User: What surface does this nanobody cover on its target, a ubiquitin-like domain-containing protein from Endopterygota insects?

Target sequence: MIITLKNLQQQTFTIEIDPSKTVKDLKDKIEAQEKYPALHQKLIYAGKILVDDDPLTQYNIDEKKFIVVMVSKPKVAETSTSNTDDAAKERTRYF

Starting nanobody: QVQLQESGGGLVQAGGSLRLSCAASGNSEVMDFMGWYRQAPGKEREFVAAILRGGDTYYADSVKGRFTISRDNAKNTVYLQMNSLKPEDTAVYYCASMTEPYWGQGTQVTVSS

Predicted complex (target, then binder):
């Protein structure tokens, strides 16, 4: 099936995927094509947030409608910041 | 036909508050996922906030903790409560449907220092 997605900037793109695949598989294809990190994606269809382990067929996706993709900033993406060698470099990256 | 009408813009001092409203009419699907965008002079339009029919909310990092999006389903209306306003929040604010290509005409917000 061909899915049309729209991001928060109102830009659209398409993904071809087997409808027996999961939402997680769709996120992985979006990452490969659009470079949106799959772990940071949230997919919205018909007012619902799509759940990673669900098959796409569960949502009855109409190919004539949009899935909205949002990419959120992770709150706790890194578990450690143990590198202390270049504190000045890290401050420069943040500023 | 779908219509989106913004109101509540104006001039406010830095640190002040405004509440924007967006009244929607037409099909019921427009309320499935509603959002606010803004465009400052010389800048591209940017995402501000969005709300799902179920009530889940999403915010741009620049407004988190200061702005609150809400909805009144009985009135088919979405609100943007803007607190702790800064001069950099000065823009034309647009209401939009996230599921359909419908936009309001915009309301000016001006924050004076």
């Amino acid at each position: 099936m061909i899915i049309t997605l729209k991001n928060l900037q109102q830009q659209t793109f398409t993904i071809e995927i087997d409808p027996s695949k999961t939402v997680k598989d769709l996120k992985d294809k979006i990452e490969a094509q659009e470079k949106y990190p799959a772990l940071h994606q949230k997919l919205i269809y018909a007012g619902k947030i799509l759940v990673d382990d669900d098959p796409l067929t569960q949502y009855n996706i109409d190919e004539k409608k949009f899935i909205v993709v949002m990419v959120s900033k992770p709150k706790v993406a890194e578990t450690s910041t143990s590198n202390t060698d270049d504190a000045a470099k890290e401050r420069t990256r943040y500023f | 036909q779908v219509q989106l009408q913004e109101s509540g813009g104006g001039l406010v001092q830095a640190g002040g508050s405004l509440r924007l409203s967006c009244a929607a009419s037409g099909n019921s699907e427009v309320m499935d996922f509603m959002g606010w965008y803004r465009q400052a002079p010389g800048k591209e339009r940017e995402f501000v906030a969005a709300i799902l029919r179920g009530g889940d909310t999403y915010y741009a990092d620049s407004v988190k903790g200061r702005f609150t999006i809400s909805r009144d389903n009985a009135k088919n209306t979405v609100y943007l409560q803007m607190n702790s306003l800064k001069p950099e929040d000065t823009a034309v604010y647009y209401c939009a449907s996230m599921t359909e290509p419908y936009w309001g005409q915009g309301t000016q917000v001006t924050v004076s220092s």

Expert: It covers a largely hydrophobic face formed by the target's L8, I44, G47, I49, V68 and M70. The binder's F33 lies over I44, V68 and M70, with L52 and Y58 nearby, while its framework residues Y37, F47 and W103 meet target L8 and Q10. Numbering runs sequentially along each chain, without an antibody scheme. All structures and binding effects here are computed, not measured. Each mutant is compared with the reference, the best design so far.

User: Tighter or looser binding after the binder swaps L52→N and D56→W?

Expert: Looser, by prediction. In CDR2, L52 rests against target I44, G47 and I49, whereas asparagine hydrogen-bonds to the G47 backbone. W56 reaches target K42, I44, I49 and M70, but the pose shifts. The new contacts may not make up for the leucine's hydrophobic fit.

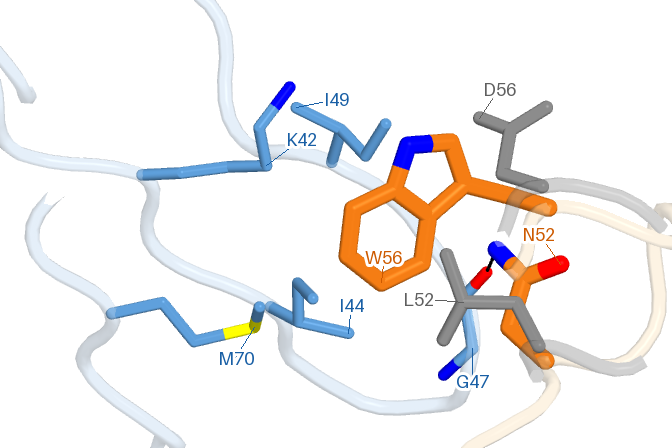
D56→W and L52→N near target K42, I44, G47, I49 and M70, with old side chains gray, new ones orange and target residues blue. The close-ups each come from a single predicted structure, whose polar contacts are dashed; the text counts only contacts that most of the models share.

User: Can you tell me whether binding gets worse or better with D32→A and Y58→D?

Expert: Much worse, most likely. Binder D32 only grazes target G47, while Y58 leans on target M70. The mutant has no reliable placement, so its contacts are unknown, though a charge would plausibly be unwelcome beside methionine.

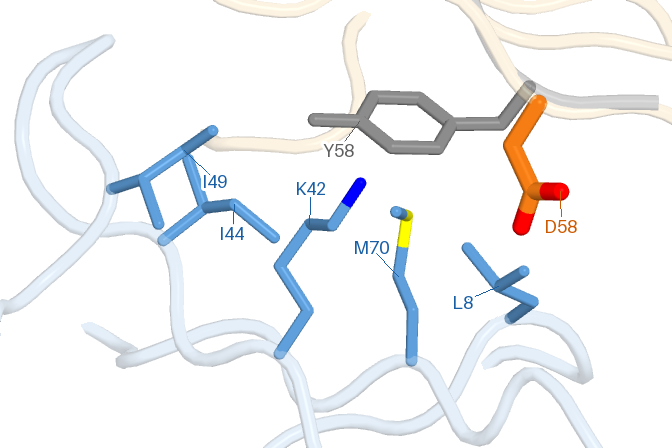
Y58→D with target L8, K42, I44, I49 and M70.

User: Do T99→W and E100→Y impair binding?

Expert: Yes, binding is predicted to be severely impaired. Both CDR3 residues originally brush target K6, and T99 also brushes F66. No trustworthy complex emerges with the two aromatics, perhaps because this edge has little room.

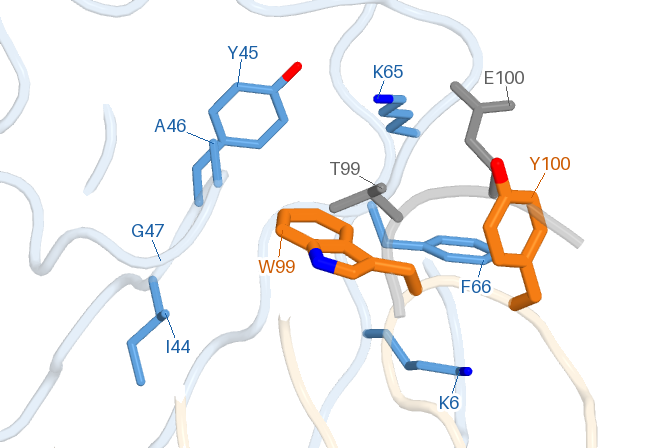
T99→W and E100→Y with target K6, I44 to G47, K65 and F66.

User: Tighter or looser after R53→I and S97→G?

Expert: Much tighter, in the prediction, and this mutant becomes the reference. Binder R53 has no stable contact, while isoleucine settles against target G47, where the lack of a side chain lets a nonpolar group approach the backbone. G97, in CDR3, gives up serine's faint touch on target Q10. These small contact changes don't fully explain the gain, and either swap could contribute.

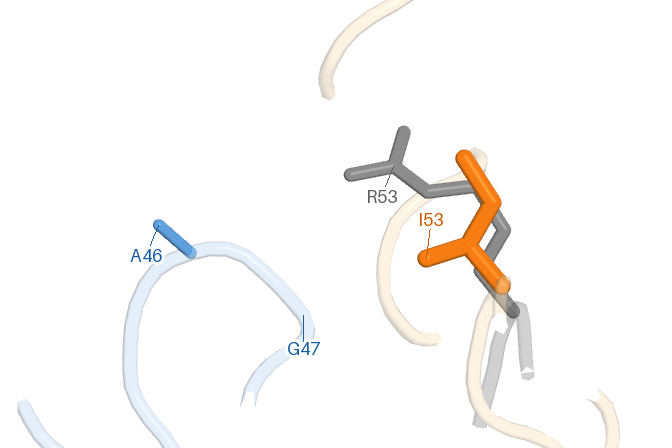
R53→I beside target A46 and G47.

User: Does binding get worse or better with D32→S and F33→I?

Expert: Much worse, most likely. In CDR1, serine loses the contact that D32 now makes with target A46. Isoleucine keeps target I44 and V68 but falls short of M70, and binder L52 trades target G47 and I49 for M70. A shorter, branched side chain seems to cover this patch less well.

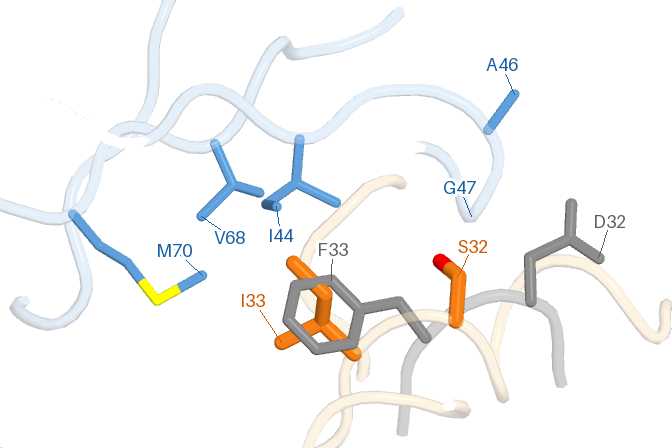
F33→I and D32→S with target I44, A46, G47, V68 and M70.

User: Do F33→K and L52→S impair binding?

Expert: Yes, heavily, and the prediction finds no dependable pose. Together, binder F33 and L52 cover target I44, G47, I49, V68 and M70. A charge and a small hydroxyl are probably poor partners for so greasy a surface.

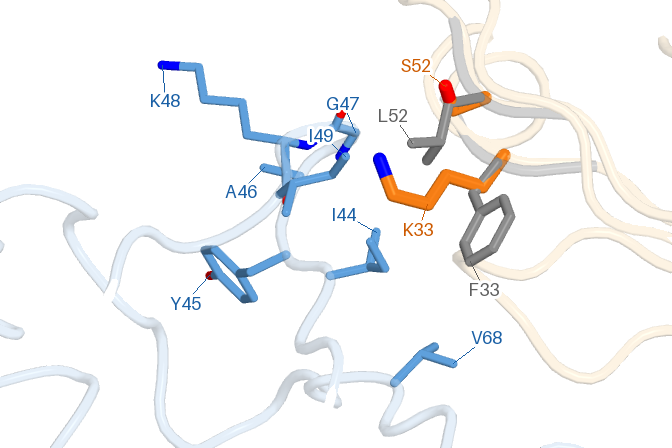
F33→K and L52→S, laid onto the reference pose, with target I44 to I49 and V68.

User: Tighter or looser after L52→I and Y58→K?

Expert: Far looser, as modelled. Isoleucine keeps target I44 and I49 but loses G47. Binder Y58 lies against target K42 and M70, whereas lysine meets L8 and M70 in a shifted pose. Losing the ring and bringing a positive charge near K42 may both hurt.

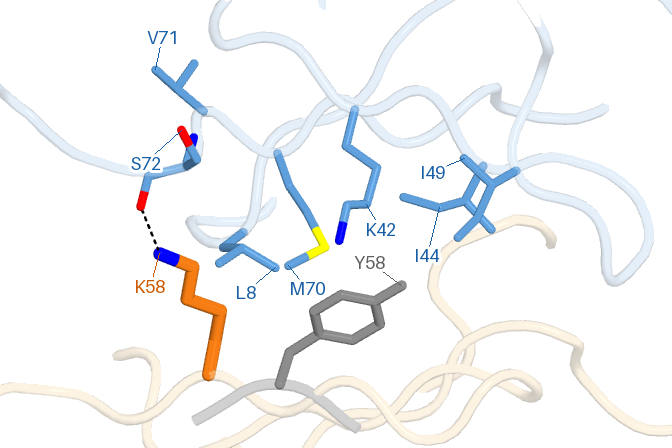
Y58→K with target L8, K42, I44, I49, M70, V71 and S72.

User: Is binding worse or better with I53→R and Y58→W?

Expert: Worse, most likely. Restoring arginine removes the contact with target G47. Tryptophan keeps target M70 and exchanges K42 for T92. The reversal alone might account for the drop, so this says little about the larger ring.

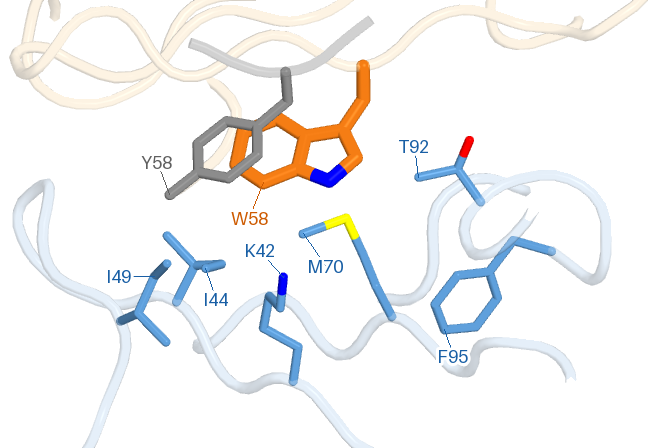
Y58→W with target K42, I44, I49, M70, T92 and F95.

User: Do F33→M and Y59→F impair binding?

Expert: Yes, binding is expected to weaken. Methionine covers the same target I44, V68 and M70. Where binder Y59 skims target F95, F59 lies against T92 and Y94 and forms backbone hydrogen bonds with R93 and F95. Binder L52 loses target G47, but the contacts otherwise leave the decline unexplained.

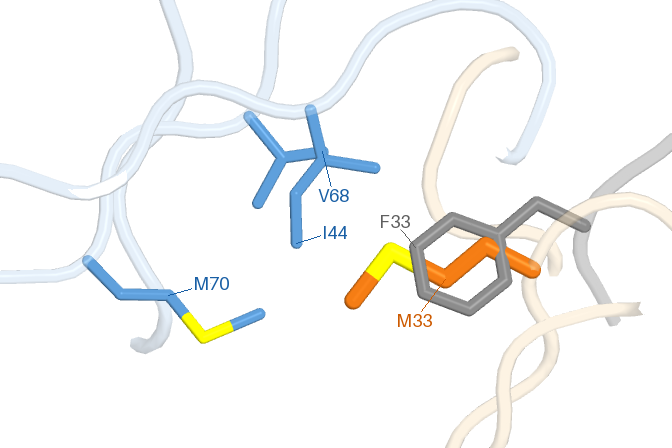
F33→M with target I44, V68 and M70.

User: Tighter or looser after Y58→T and E100→H?

Expert: Much looser, by prediction. Threonine only grazes target L8 and M70, and binder F33 loses M70 too. Histidine rests against target K65 but lacks glutamate's negative charge. Thinner cover over M70 is a plausible cause.

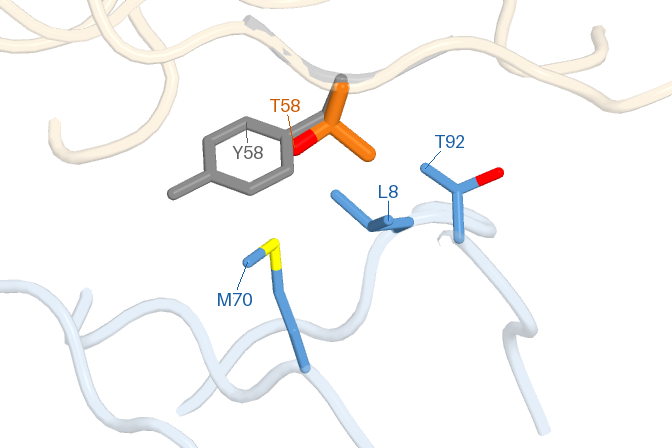
Y58→T with target L8, M70 and T92, the old binder laid onto the new pose.

User: Does binding get worse or better with Y59→R and T99→F?

Expert: Much worse, most likely. Arginine finds no lasting partner. Binder T99 hydrogen-bonds through its backbone to target K6 and touches F66, while phenylalanine gives up both for target I44 to G47 and V68. As with tryptophan, a bulky ring may not fit threonine's place.

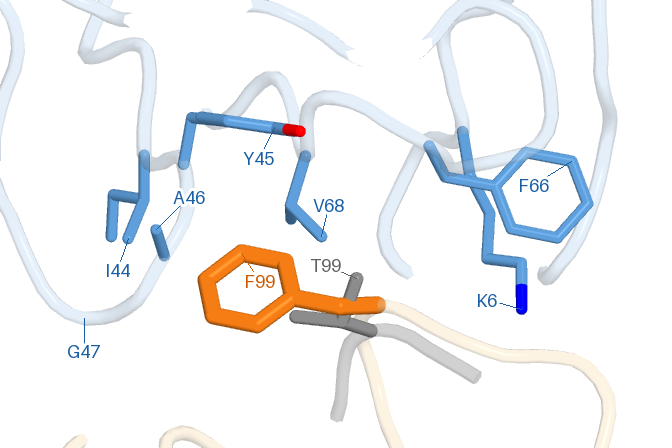
T99→F with target K6, I44 to G47, F66 and V68.

User: Do E29→Q and E100→Q impair binding?

Expert: Yes, the prediction has it weakening. Binder E29, in CDR1, forms a salt bridge with target K65 that glutamine cannot make. E100 sits loosely by target K6 and K65, and Q100 only by K6. Since the swaps remove charge with little change in size, attraction to these lysines probably matters.

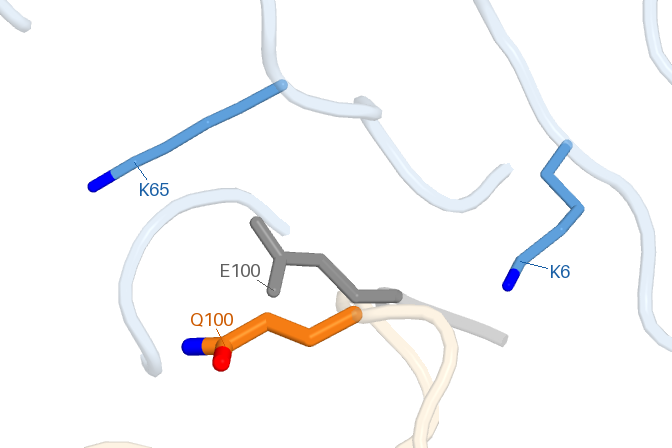
E100→Q near target K6 and K65.

User: Tighter or looser after D32→H and E100→W?

Expert: Far looser, as computed. Histidine has only a glancing contact with target A46 and G47, where aspartate sits against A46. Tryptophan leans on target K65. Again two acids disappear, which may cost more than the ring supplies.

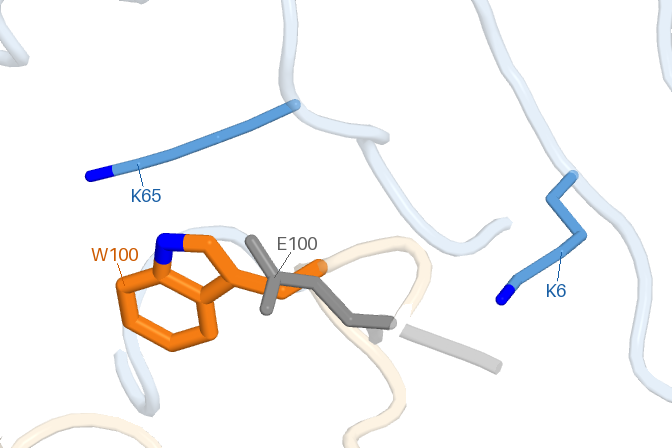
E100→W near target K6 and K65.

User: Is binding worse or better with D56→L and P101→I?

Expert: Worse, most likely. Leucine skims target I49 just as aspartate does. Isoleucine sits closer to target F66 than proline, but binder F33 loses target M70. Proline's rigidity may help shape CDR3, although neither swap is tested alone.

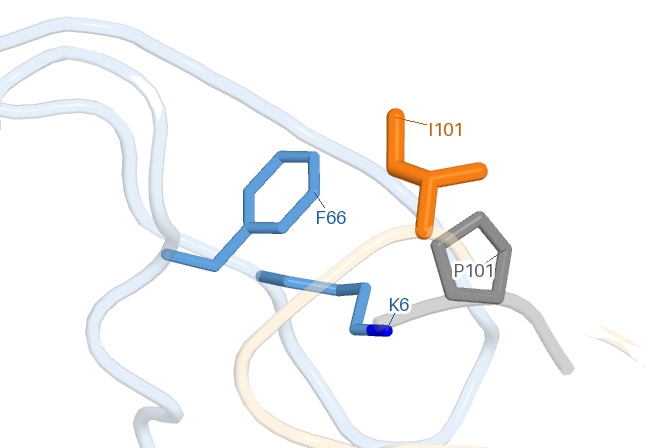
P101→I with target K6 and F66.

User: Do E29→L and M98→L impair binding?

Expert: Yes, a large loss is predicted. L29 forfeits the salt bridge to target K65. L98 presses on target L8, which methionine only brushes along with K6 and V68. The pose moves and binder F33 leaves target V68 and M70, so the closer local contact may come at the center's expense.

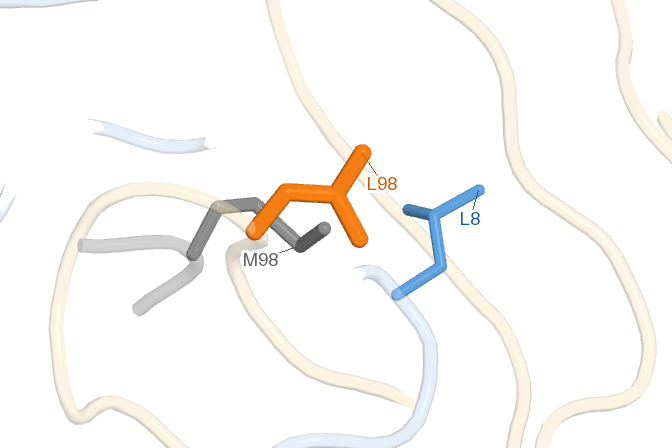
M98→L beside target L8.

User: Tighter or looser after D32→E and Y58→E?

Expert: Much looser, in the model. E32 keeps both the charge and the contact with target A46. E58 still reaches target M70 but loses K42, and binder F33 slips off M70. Position 58 is the likelier culprit, since every mutant without a ring there fares badly.

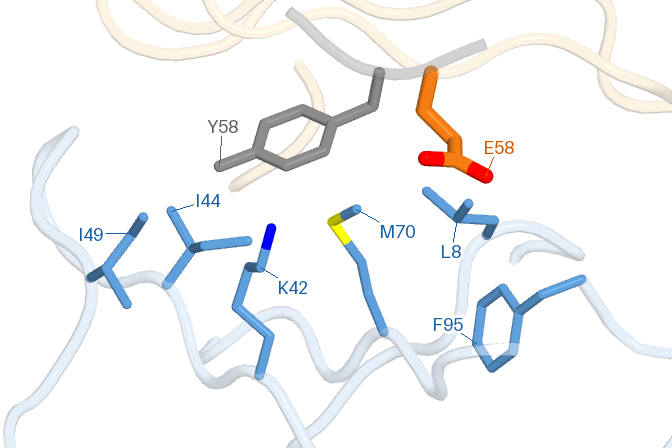
Y58→E with target L8, K42, I44, I49, M70 and F95.

User: Does binding get worse or better with F33→M and Y58→F?

Expert: Most likely neither, so the reference stays. M33 preserves the contacts with target I44, V68 and M70. Without the hydroxyl, F58 leaves target K42 and nestles among I44, I49, M70, R93 and F95. Binder G54 and T57 gain hydrogen bonds to the target's C-terminal stretch, while L52 loses target G47. Gains and costs may cancel.

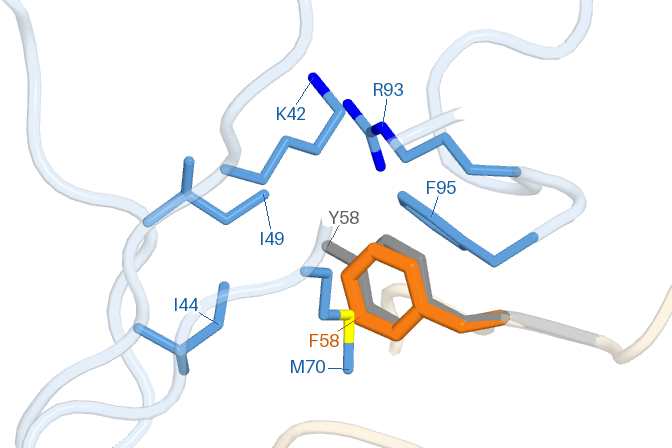
Y58→F with target K42, I44, I49, M70, R93 and F95, the old binder laid onto the new pose.

User: Do T57→Q and Y58→F impair binding?

Expert: No, they improve predicted binding, and this mutant becomes the reference. Binder T57 has no regular partner, whereas Q57 pairs backbone to backbone with target R91 and R93. F58 exchanges target K42 for I49, R93 and F95 while keeping M70, and binder D56 gains a salt bridge to target R91. CDR2 appears to hold the target's tail like a neighboring strand. Glutamine can't take sole credit, as the previous mutant also differs at position 33.

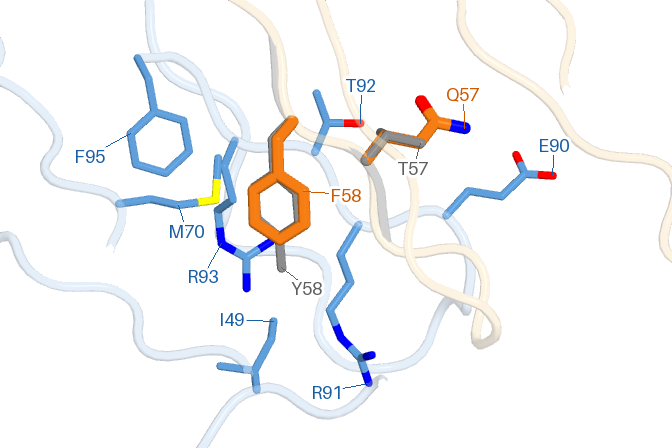
Y58→F and T57→Q with target I49, M70, E90 to R93 and F95, the old binder laid onto the new pose.

User: Tighter or looser after I53→N and M98→I?

Expert: Far looser, by prediction. Asparagine loses isoleucine's light touch on target G47. I98 meets target L8 and V68, but methionine's backbone hydrogen bond to target K6 disappears. The pose shifts, breaking the links from binder E29 to target K65 and from binder F33 to target V68. As with leucine, branching at 98 may unseat the binder.

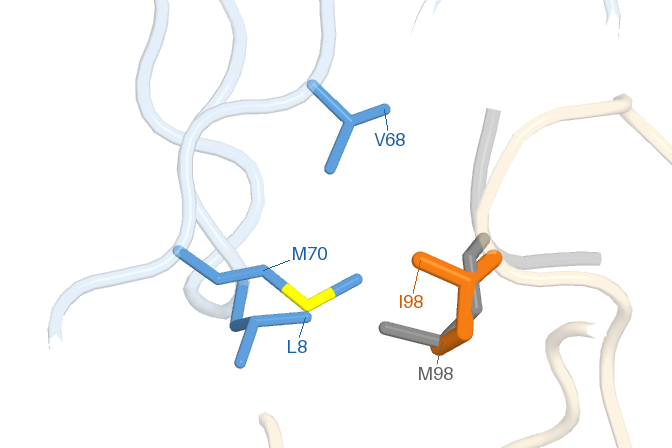
M98→I with target L8, V68 and M70.

User: Which design comes out best, and what does this target want?

Expert: The best carries R53→I, S97→G, T57→Q and Y58→F. It has a confidently modelled interface and is predicted to bind much better than the start.

Final nanobody: QVQLQESGGGLVQAGGSLRLSCAASGNSEVMDFMGWYRQAPGKEREFVAAILIGGDQFYADSVKGRFTISRDNAKNTVYLQMNSLKPEDTAVYYCAGMTEPYWGQGTQVTVSS

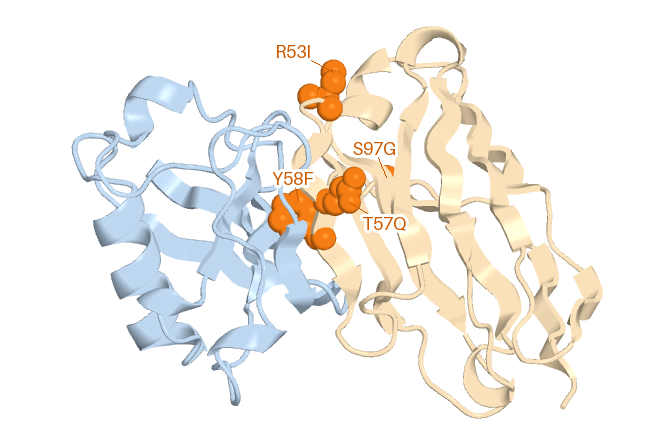
The final complex, with the target pale blue, the binder pale orange and side chains that differ from the start as orange spheres.

The predictions favor hydrophobic cover over the target's central face: phenylalanine at binder position 33 for I44, V68 and M70, leucine at 52 for G47 and I49, and isoleucine at 53 near G47, alongside glycine at 97. Position 58 suits a ring, with phenylalanine joining target I49 and M70 to R93 and F95. Binder Q57, Y59 and D61 hold that tail through backbone hydrogen bonds.

Around the rim, they favor acids at binder 29 and 56 for target K65 and R91, and keeping E100. Binder M98 and T99 offer their backbones to target K6, while Y37, F47 and W103 hold target L8 and Q10.

Because the swaps come in pairs, individual blame is uncertain. Still, the predictions argue against charged or small polar residues at binder 33, 52 and 58, branched ones at 98, bulky rings at 99, and added contacts that pull F33 off its hydrophobic patch.